Antibody design against a fungal Tudor domain protein

The antibody covers a glycine-rich loop and the neighbouring strands of the hypervirulence associated protein TUDOR domain-containing protein from Agaricomycetes. This surface mixes exposed backbone and polar side chains with hydrophobic spots of isoleucine, valine and methionine.

Target: MTHYKSGDKVEYRPIGGASDNVAHSTGEIVDVVEEENGEKKYAIKNDNTGKTANYMEMNIVKKI

Starting antibody: VH: QVQLVQSGAEVKKPGSSVKVSCKASGGNFRDFYFSWVRQAPGQGLEWMGGIVPLLDATNYAQKFQGRVTITADESTSTAYMELSSLRSEDTAVYYCARYNAYYNSYSSSSDDDRGIWGQGTTVTVSS VL: QSALTQPASVSASPGQSITISCTGTSSDVEDFDGVSWYQQHPGKAPKLLIFDGSKRPSGVSHRFSGSKSGNTASLTISGLQAEDEADYYCASYEGDGDEVFGTGTKVTVL

All structures and binding effects here are computed rather than measured, and the predictions may be mistaken. Residues are numbered sequentially along each chain, not by an antibody scheme. Antibody residues are labelled heavy-chain or light-chain, and all others belong to the target. Each step is compared with the template, the best design up to that point.

The first step, heavy-chain Y33D + light-chain S36K, ranks far worse and yields no reliable complex. In the template, heavy-chain Tyr33 rests on Ile15 and Gly17, while light-chain Ser36 only grazes Ala18. Replacing a ring with a charge on this nonpolar patch is plausibly costly, though the lysine could also contribute.

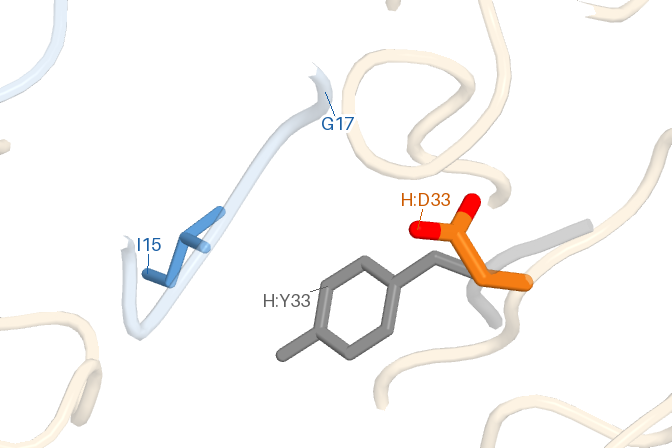
Heavy-chain Y33D beside target Ile15 and Gly17, with the old side chain gray, the new one orange and target residues blue. Each close-up shows one of several predicted models, with close polar atoms joined by dashes; the discussion ignores those that don't recur across predictions.

Heavy-chain L55Y + light-chain F51W gives a poorer predicted binder. In CDR-H2, heavy-chain Leu55 lies against Lys41 and Met56, and its backbone hydrogen-bonds to Lys41 and Asn54. Tyrosine gives up those bonds, keeps Met56 and reaches Ile15 and Asn59, which suggests that the loop sits differently. The light-chain tryptophan meets Asp20, where phenylalanine meets Ala18.

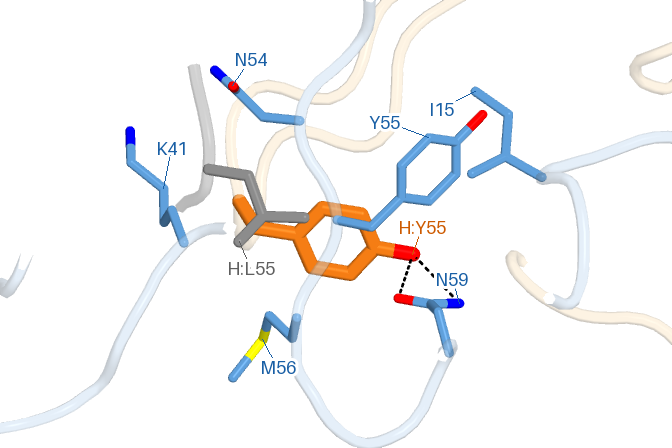
Heavy-chain L55Y with target Ile15, Lys41, Asn54, Met56 and Asn59.

With heavy-chain L55I + T58V and light-chain D96S, the design ranks far worse, and its placement is too uncertain to interpret. Heavy-chain Thr58 hardly reaches Ala53, but heavy-chain Leu55 is well engaged and light-chain Asp96 sits against Tyr12 and Asn46. Disturbing either of those two could explain the drop.

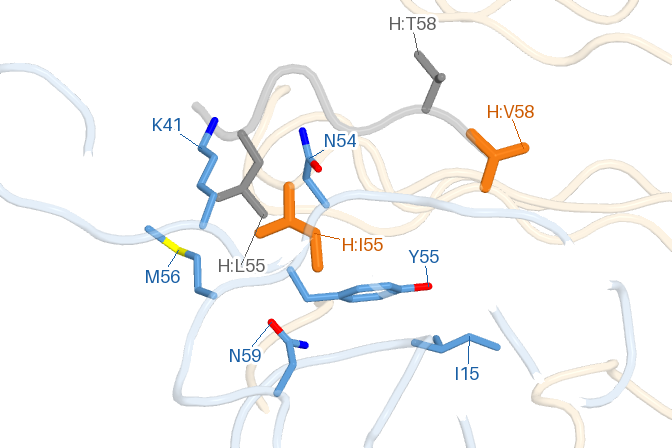
Heavy-chain L55I + T58V with target Ile15, Lys41, Asn54 and Met56.

Heavy-chain Y103P + light-chain Y93N makes a better predicted binder and becomes the template. In CDR-H3, proline contacts Arg13 and Asp20 in place of tyrosine's Met58. In CDR-L3, asparagine retains tyrosine's hydrogen bond to the Gly16 backbone and its contact with Val22, but lets go of Ala18 and Ser19. Light-chain Glu99 now settles against Gly16 and Gly17. The smaller residue may let the loops approach more closely, although the proline may share the credit.

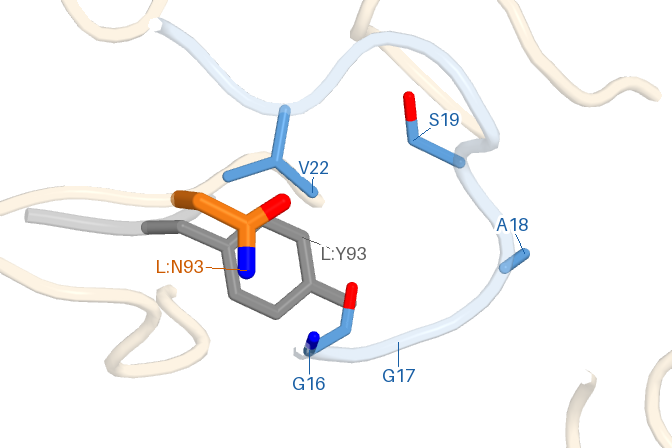
Light-chain Y93N with target Gly16, Ala18, Ser19 and Val22.

Heavy-chain L54P ranks worse. Proline preserves leucine's contact with Met56 but loses the backbone hydrogen bond to Lys41, perhaps because it constrains the loop. New salt bridges, from heavy-chain Arg30 to Glu39 and heavy-chain Asp56 to Lys41, do not compensate.

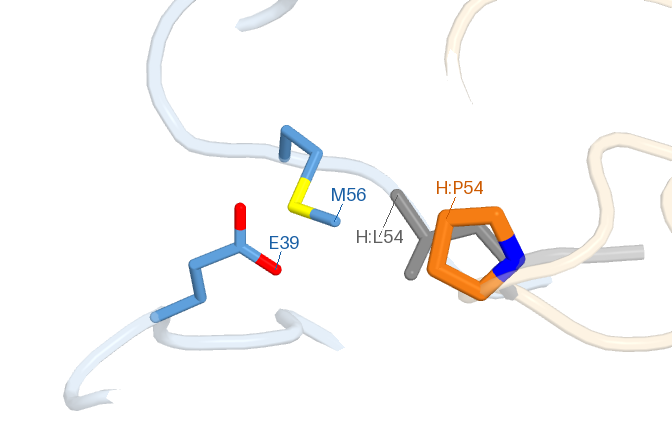
Heavy-chain L54P with target Glu39 and Met56.

Heavy-chain Y33E alone produces a much poorer predicted binder, with no dependable binding position. The tyrosine covers Ile15 and Gly16 in this template. As with aspartate earlier, the likely problem is a carboxylate facing a surface that offers it no opposite charge.

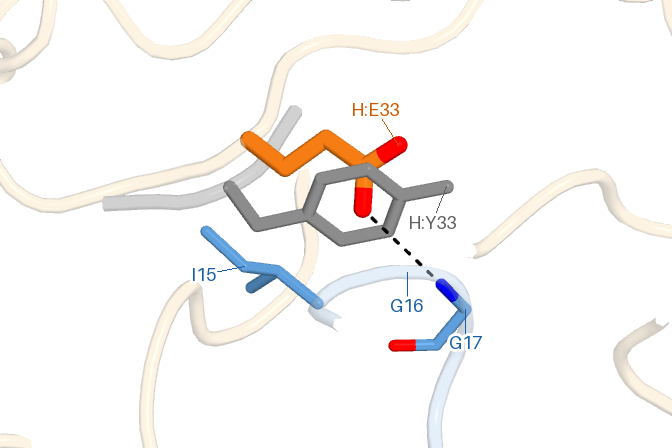
Heavy-chain Y33E with target Ile15, Gly16 and Gly17.

Light-chain D52L ranks far worse. This CDR-L2 aspartate hydrogen-bonds to Ser19, Asn21 and the Asp20 backbone, whereas leucine merely touches Asn21. The polar network apparently outweighs any repulsion from Asp20's nearby charge.

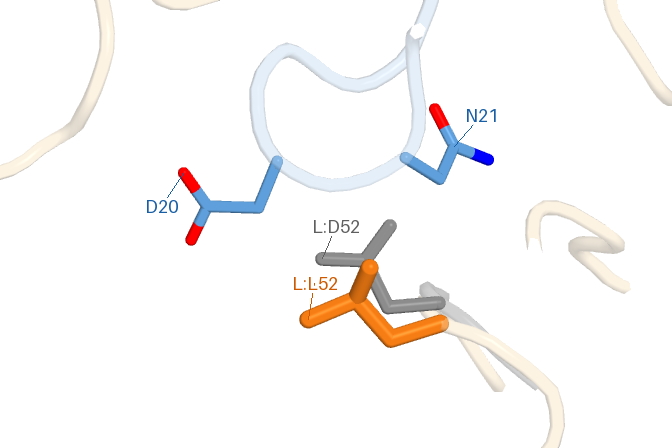
Light-chain D52L with target Asp20 and Asn21, the old binder laid onto the new pose.

Light-chain N93F is a much poorer predicted binder. The ring lies on Gly16, Gly17 and Val22 but cannot make asparagine's hydrogen bond to the Gly16 backbone. Heavy-chain contacts shift too, with its Tyr33 leaving Gly16 and its Leu55 losing the bond to Asn54. Bulk without a polar group seems ill suited to exposed backbone.

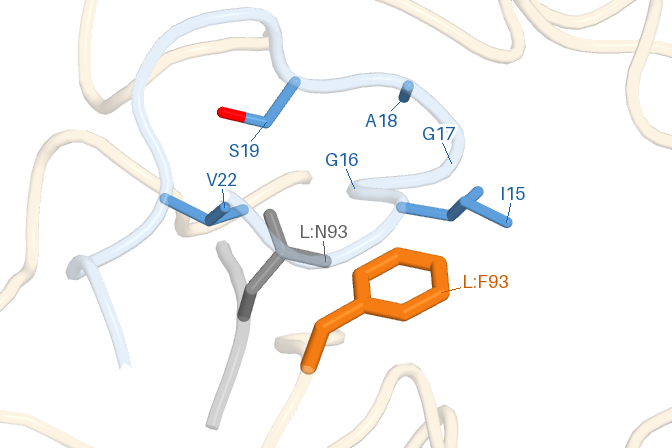
Light-chain N93F with target Gly16, Gly17 and Val22.

Heavy-chain Y102F ranks better and is carried forward. The tyrosine, initially beside Arg13, Pro14 and Ile15, lies on Met56 and Met58 by this stage. Phenylalanine keeps both methionines and adds Asn59. Removing the hydroxyl probably lets the ring settle against this largely hydrophobic patch without shedding as much bound water.

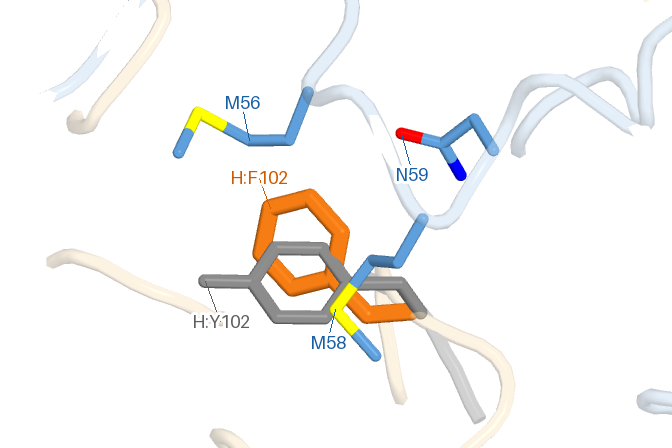
Heavy-chain Y102F with target Met56, Met58 and Asn59.

Heavy-chain L55T + light-chain D52H yields a much poorer predicted binder, and no trustworthy complex emerges. Threonine shortens the leucine that spans Lys41, Asn54, Tyr55 and Met56, while histidine replaces the aspartate fitted to Ser19, Asp20 and Asn21. Either change could be responsible.

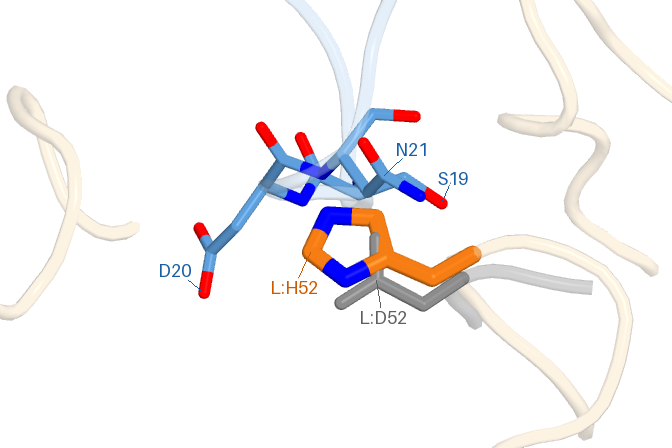
Light-chain D52H with target Ser19, Asp20 and Asn21, the variant laid onto the earlier design's pose.

Heavy-chain A57S with light-chain F32L + N93Q ranks about the same, so the template stays. Serine adds a hydrogen bond to the Asn54 backbone, where alanine barely reaches. Glutamine preserves asparagine's bond to Gly16 and contact with Val22, consistent with an amide suiting this spot. Neither residue at light-chain position 32 steadily contacts the target.

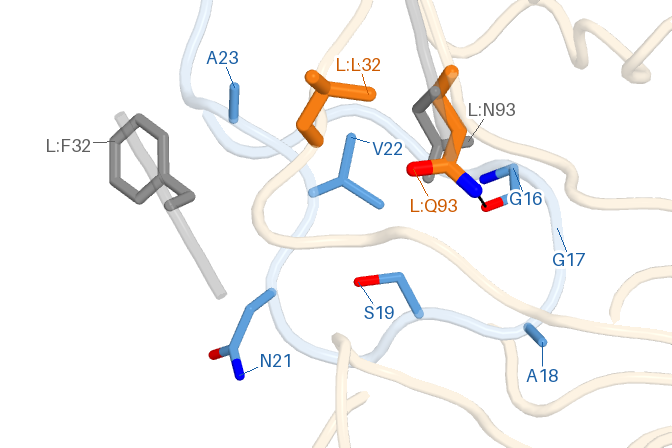
Light-chain N93Q + F32L with target Gly16, Asn21, Val22 and Ala23.

Heavy-chain S105D + light-chain D96I ranks far worse, leaving the antibody without a credible position. Heavy-chain Ser105 has no lasting target contact, while light-chain Asp96 adjoins Asn46 and Thr49. Isoleucine may fit those polar neighbours badly, but an effect of the added CDR-H3 charge cannot be excluded.

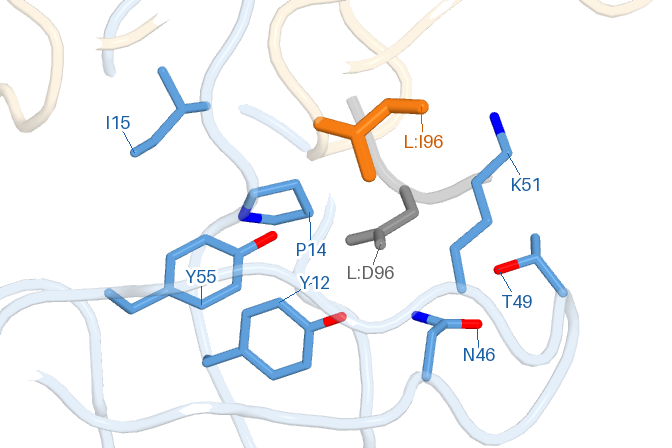
Light-chain D96I with target Tyr12, Asn46, Thr49 and Lys51, the variant laid onto the earlier design's pose.

Combining heavy-chain L55F + Y106F with light-chain D33K gives a much poorer predicted binder. Like tyrosine before it, the ring at heavy-chain position 55 contacts Ile15 and Met56 and abandons Lys41 and Asn54. The other two positions make little or no target contact before or after, so this ring is the leading suspect.

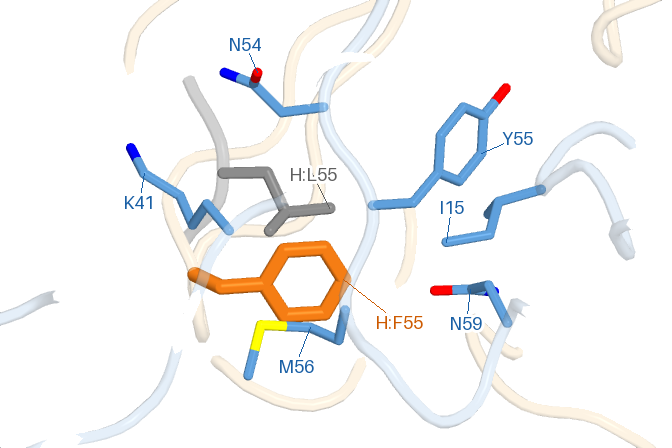
Heavy-chain L55F with target Ile15, Lys41, Asn54 and Met56.

Heavy-chain L55F + F102M + Y106L ranks far worse. The new phenylalanine again misses Lys41 and Asn54, and methionine at heavy-chain position 102 holds Met58 and Asn59 but loses Met56. Heavy-chain position 106 remains disengaged. The recurring loss of Asn54 suggests that rings misplace CDR-H2, although no step tests this alone.

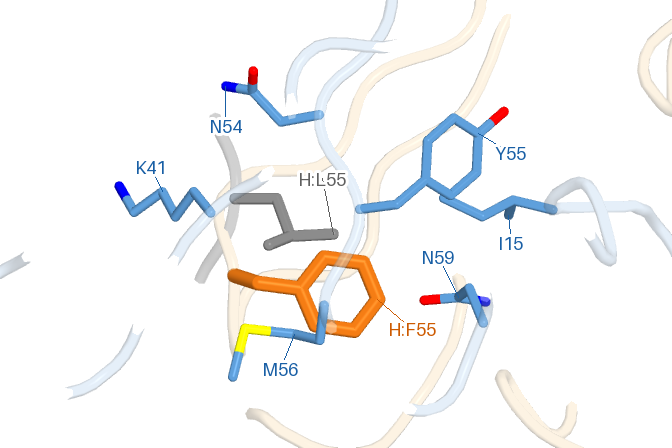
Heavy-chain L55F with target Ile15, Lys41, Asn54, Tyr55 and Met56.

Light-chain D96Y is a poorer predicted binder. Tyrosine maintains aspartate's contacts with Asn46 and Thr49 and adds a hydrogen bond to Asn48. The contacts do not explain the decline, though a small acidic residue may simply suit this polar edge better.

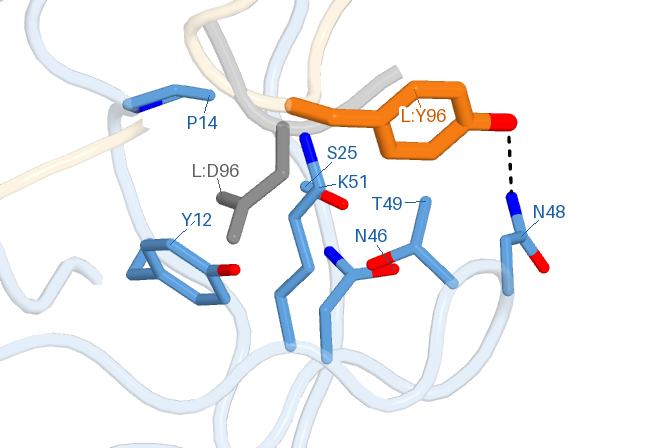
Light-chain D96Y with target Asn46, Asn48 and Thr49.

Heavy-chain A57S with light-chain E94G + G95I ranks better and becomes the template. Serine again bonds to the Asn54 backbone. Isoleucine reaches Thr49, whereas the glycine it replaces only brushes Pro14 and Ser25. Light-chain position 94 has no steady contact either way, but glycine there may help the loop adjust. Since the serine also appeared in a neutral step, the CDR-L3 pair may matter more, but neither substitution is isolated.

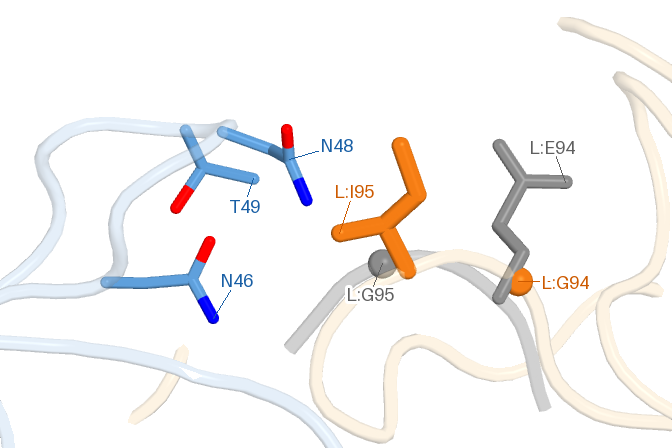
Light-chain G95I + E94G with target Asn46, Asn48 and Thr49.

Heavy-chain S57T + light-chain F51S ranks worse. Threonine touches Asn54 but lacks serine's backbone hydrogen bond. The new light-chain serine contacts Ala18, which phenylalanine only skims, while neighbouring light-chain Asp52 loses its bonds to Ser19 and Asn21, gaining one to the Asn21 backbone. Either disturbance could account for the result.

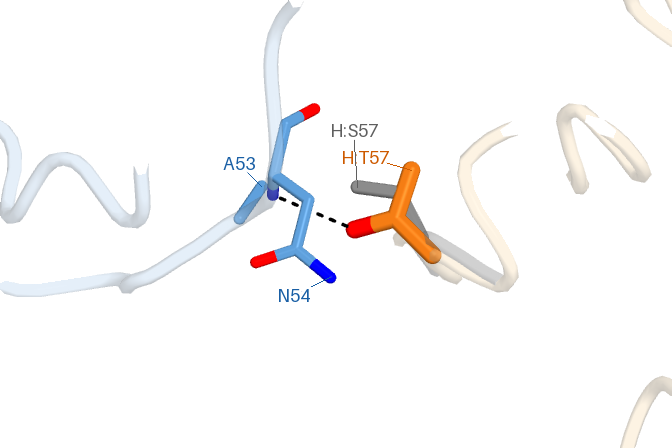
Heavy-chain S57T with target Ala53 and Asn54.

Heavy-chain N100H + light-chain G97L makes a much poorer predicted binder. Histidine, like asparagine, hardly engages the target. Leucine presses on Pro14 and Asn46, replacing a glycine that lightly skirts the loop. Light-chain Ile95 loses Thr49, and light-chain Asp96 loses Asn46 and a hydrogen bond to Tyr12, suggesting that the added bulk displaces CDR-L3.

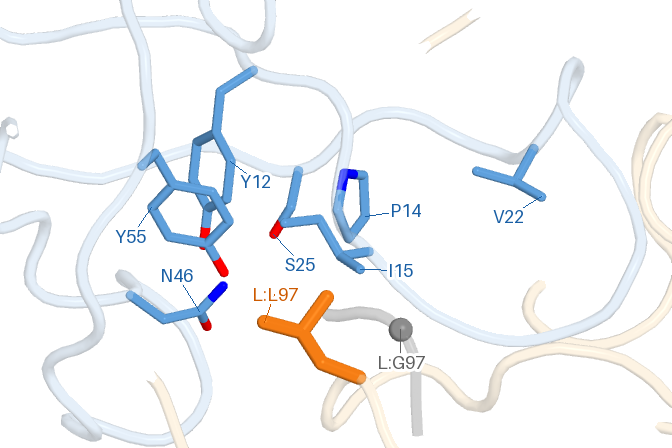
Light-chain G97L with target Tyr12, Pro14 and Asn46.

The best design overall carries heavy-chain A57S + Y102F + Y103P and light-chain Y93N + E94G + G95I. It is a far better predicted binder than the start, with a confidently modelled interface.

Final antibody: VH: QVQLVQSGAEVKKPGSSVKVSCKASGGNFRDFYFSWVRQAPGQGLEWMGGIVPLLDSTNYAQKFQGRVTITADESTSTAYMELSSLRSEDTAVYYCARYNAFPNSYSSSSDDDRGIWGQGTTVTVSS VL: QSALTQPASVSASPGQSITISCTGTSSDVEDFDGVSWYQQHPGKAPKLLIFDGSKRPSGVSHRFSGSKSGNTASLTISGLQAEDEADYYCASNGIDGDEVFGTGTKVTVL

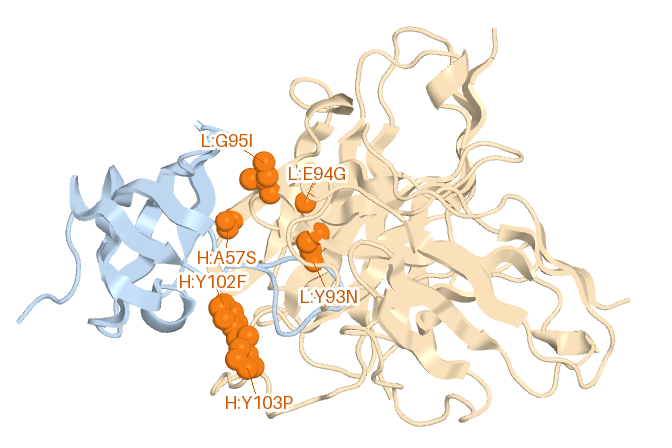
The final complex, with the target pale blue, the antibody pale orange and side chains that differ from the start as orange spheres.

Along the target's glycine-rich loop, the predictions favor an aromatic ring at heavy-chain position 33 over Ile15, aspartate at light-chain position 52 against Ser19 to Asn21, and a compact amide at light-chain position 93 beside Val22. Across Asn54 to Asn59, they favor heavy-chain Leu54 and Leu55 with their backbone hydrogen bonds, heavy-chain Phe102 on the methionines and, less certainly, heavy-chain Ser57. Near Tyr12, Asn46 and Thr49, the preferred arrangement is light-chain Ile95, Asp96 and Gly97. Salt bridges from heavy-chain Arg114 to Asp20 and light-chain Asp98 to Lys51 appear in both the starting and final designs, though neither is tested.

The predictions argue against acids at heavy-chain position 33, proline at heavy-chain position 54, and nonpolar replacements at light-chain positions 52 and 93. Evidence from combined substitutions also discourages rings at heavy-chain position 55 and bulk at light-chain position 97. Extra contact appears to help only when the existing hydrogen-bond network largely survives.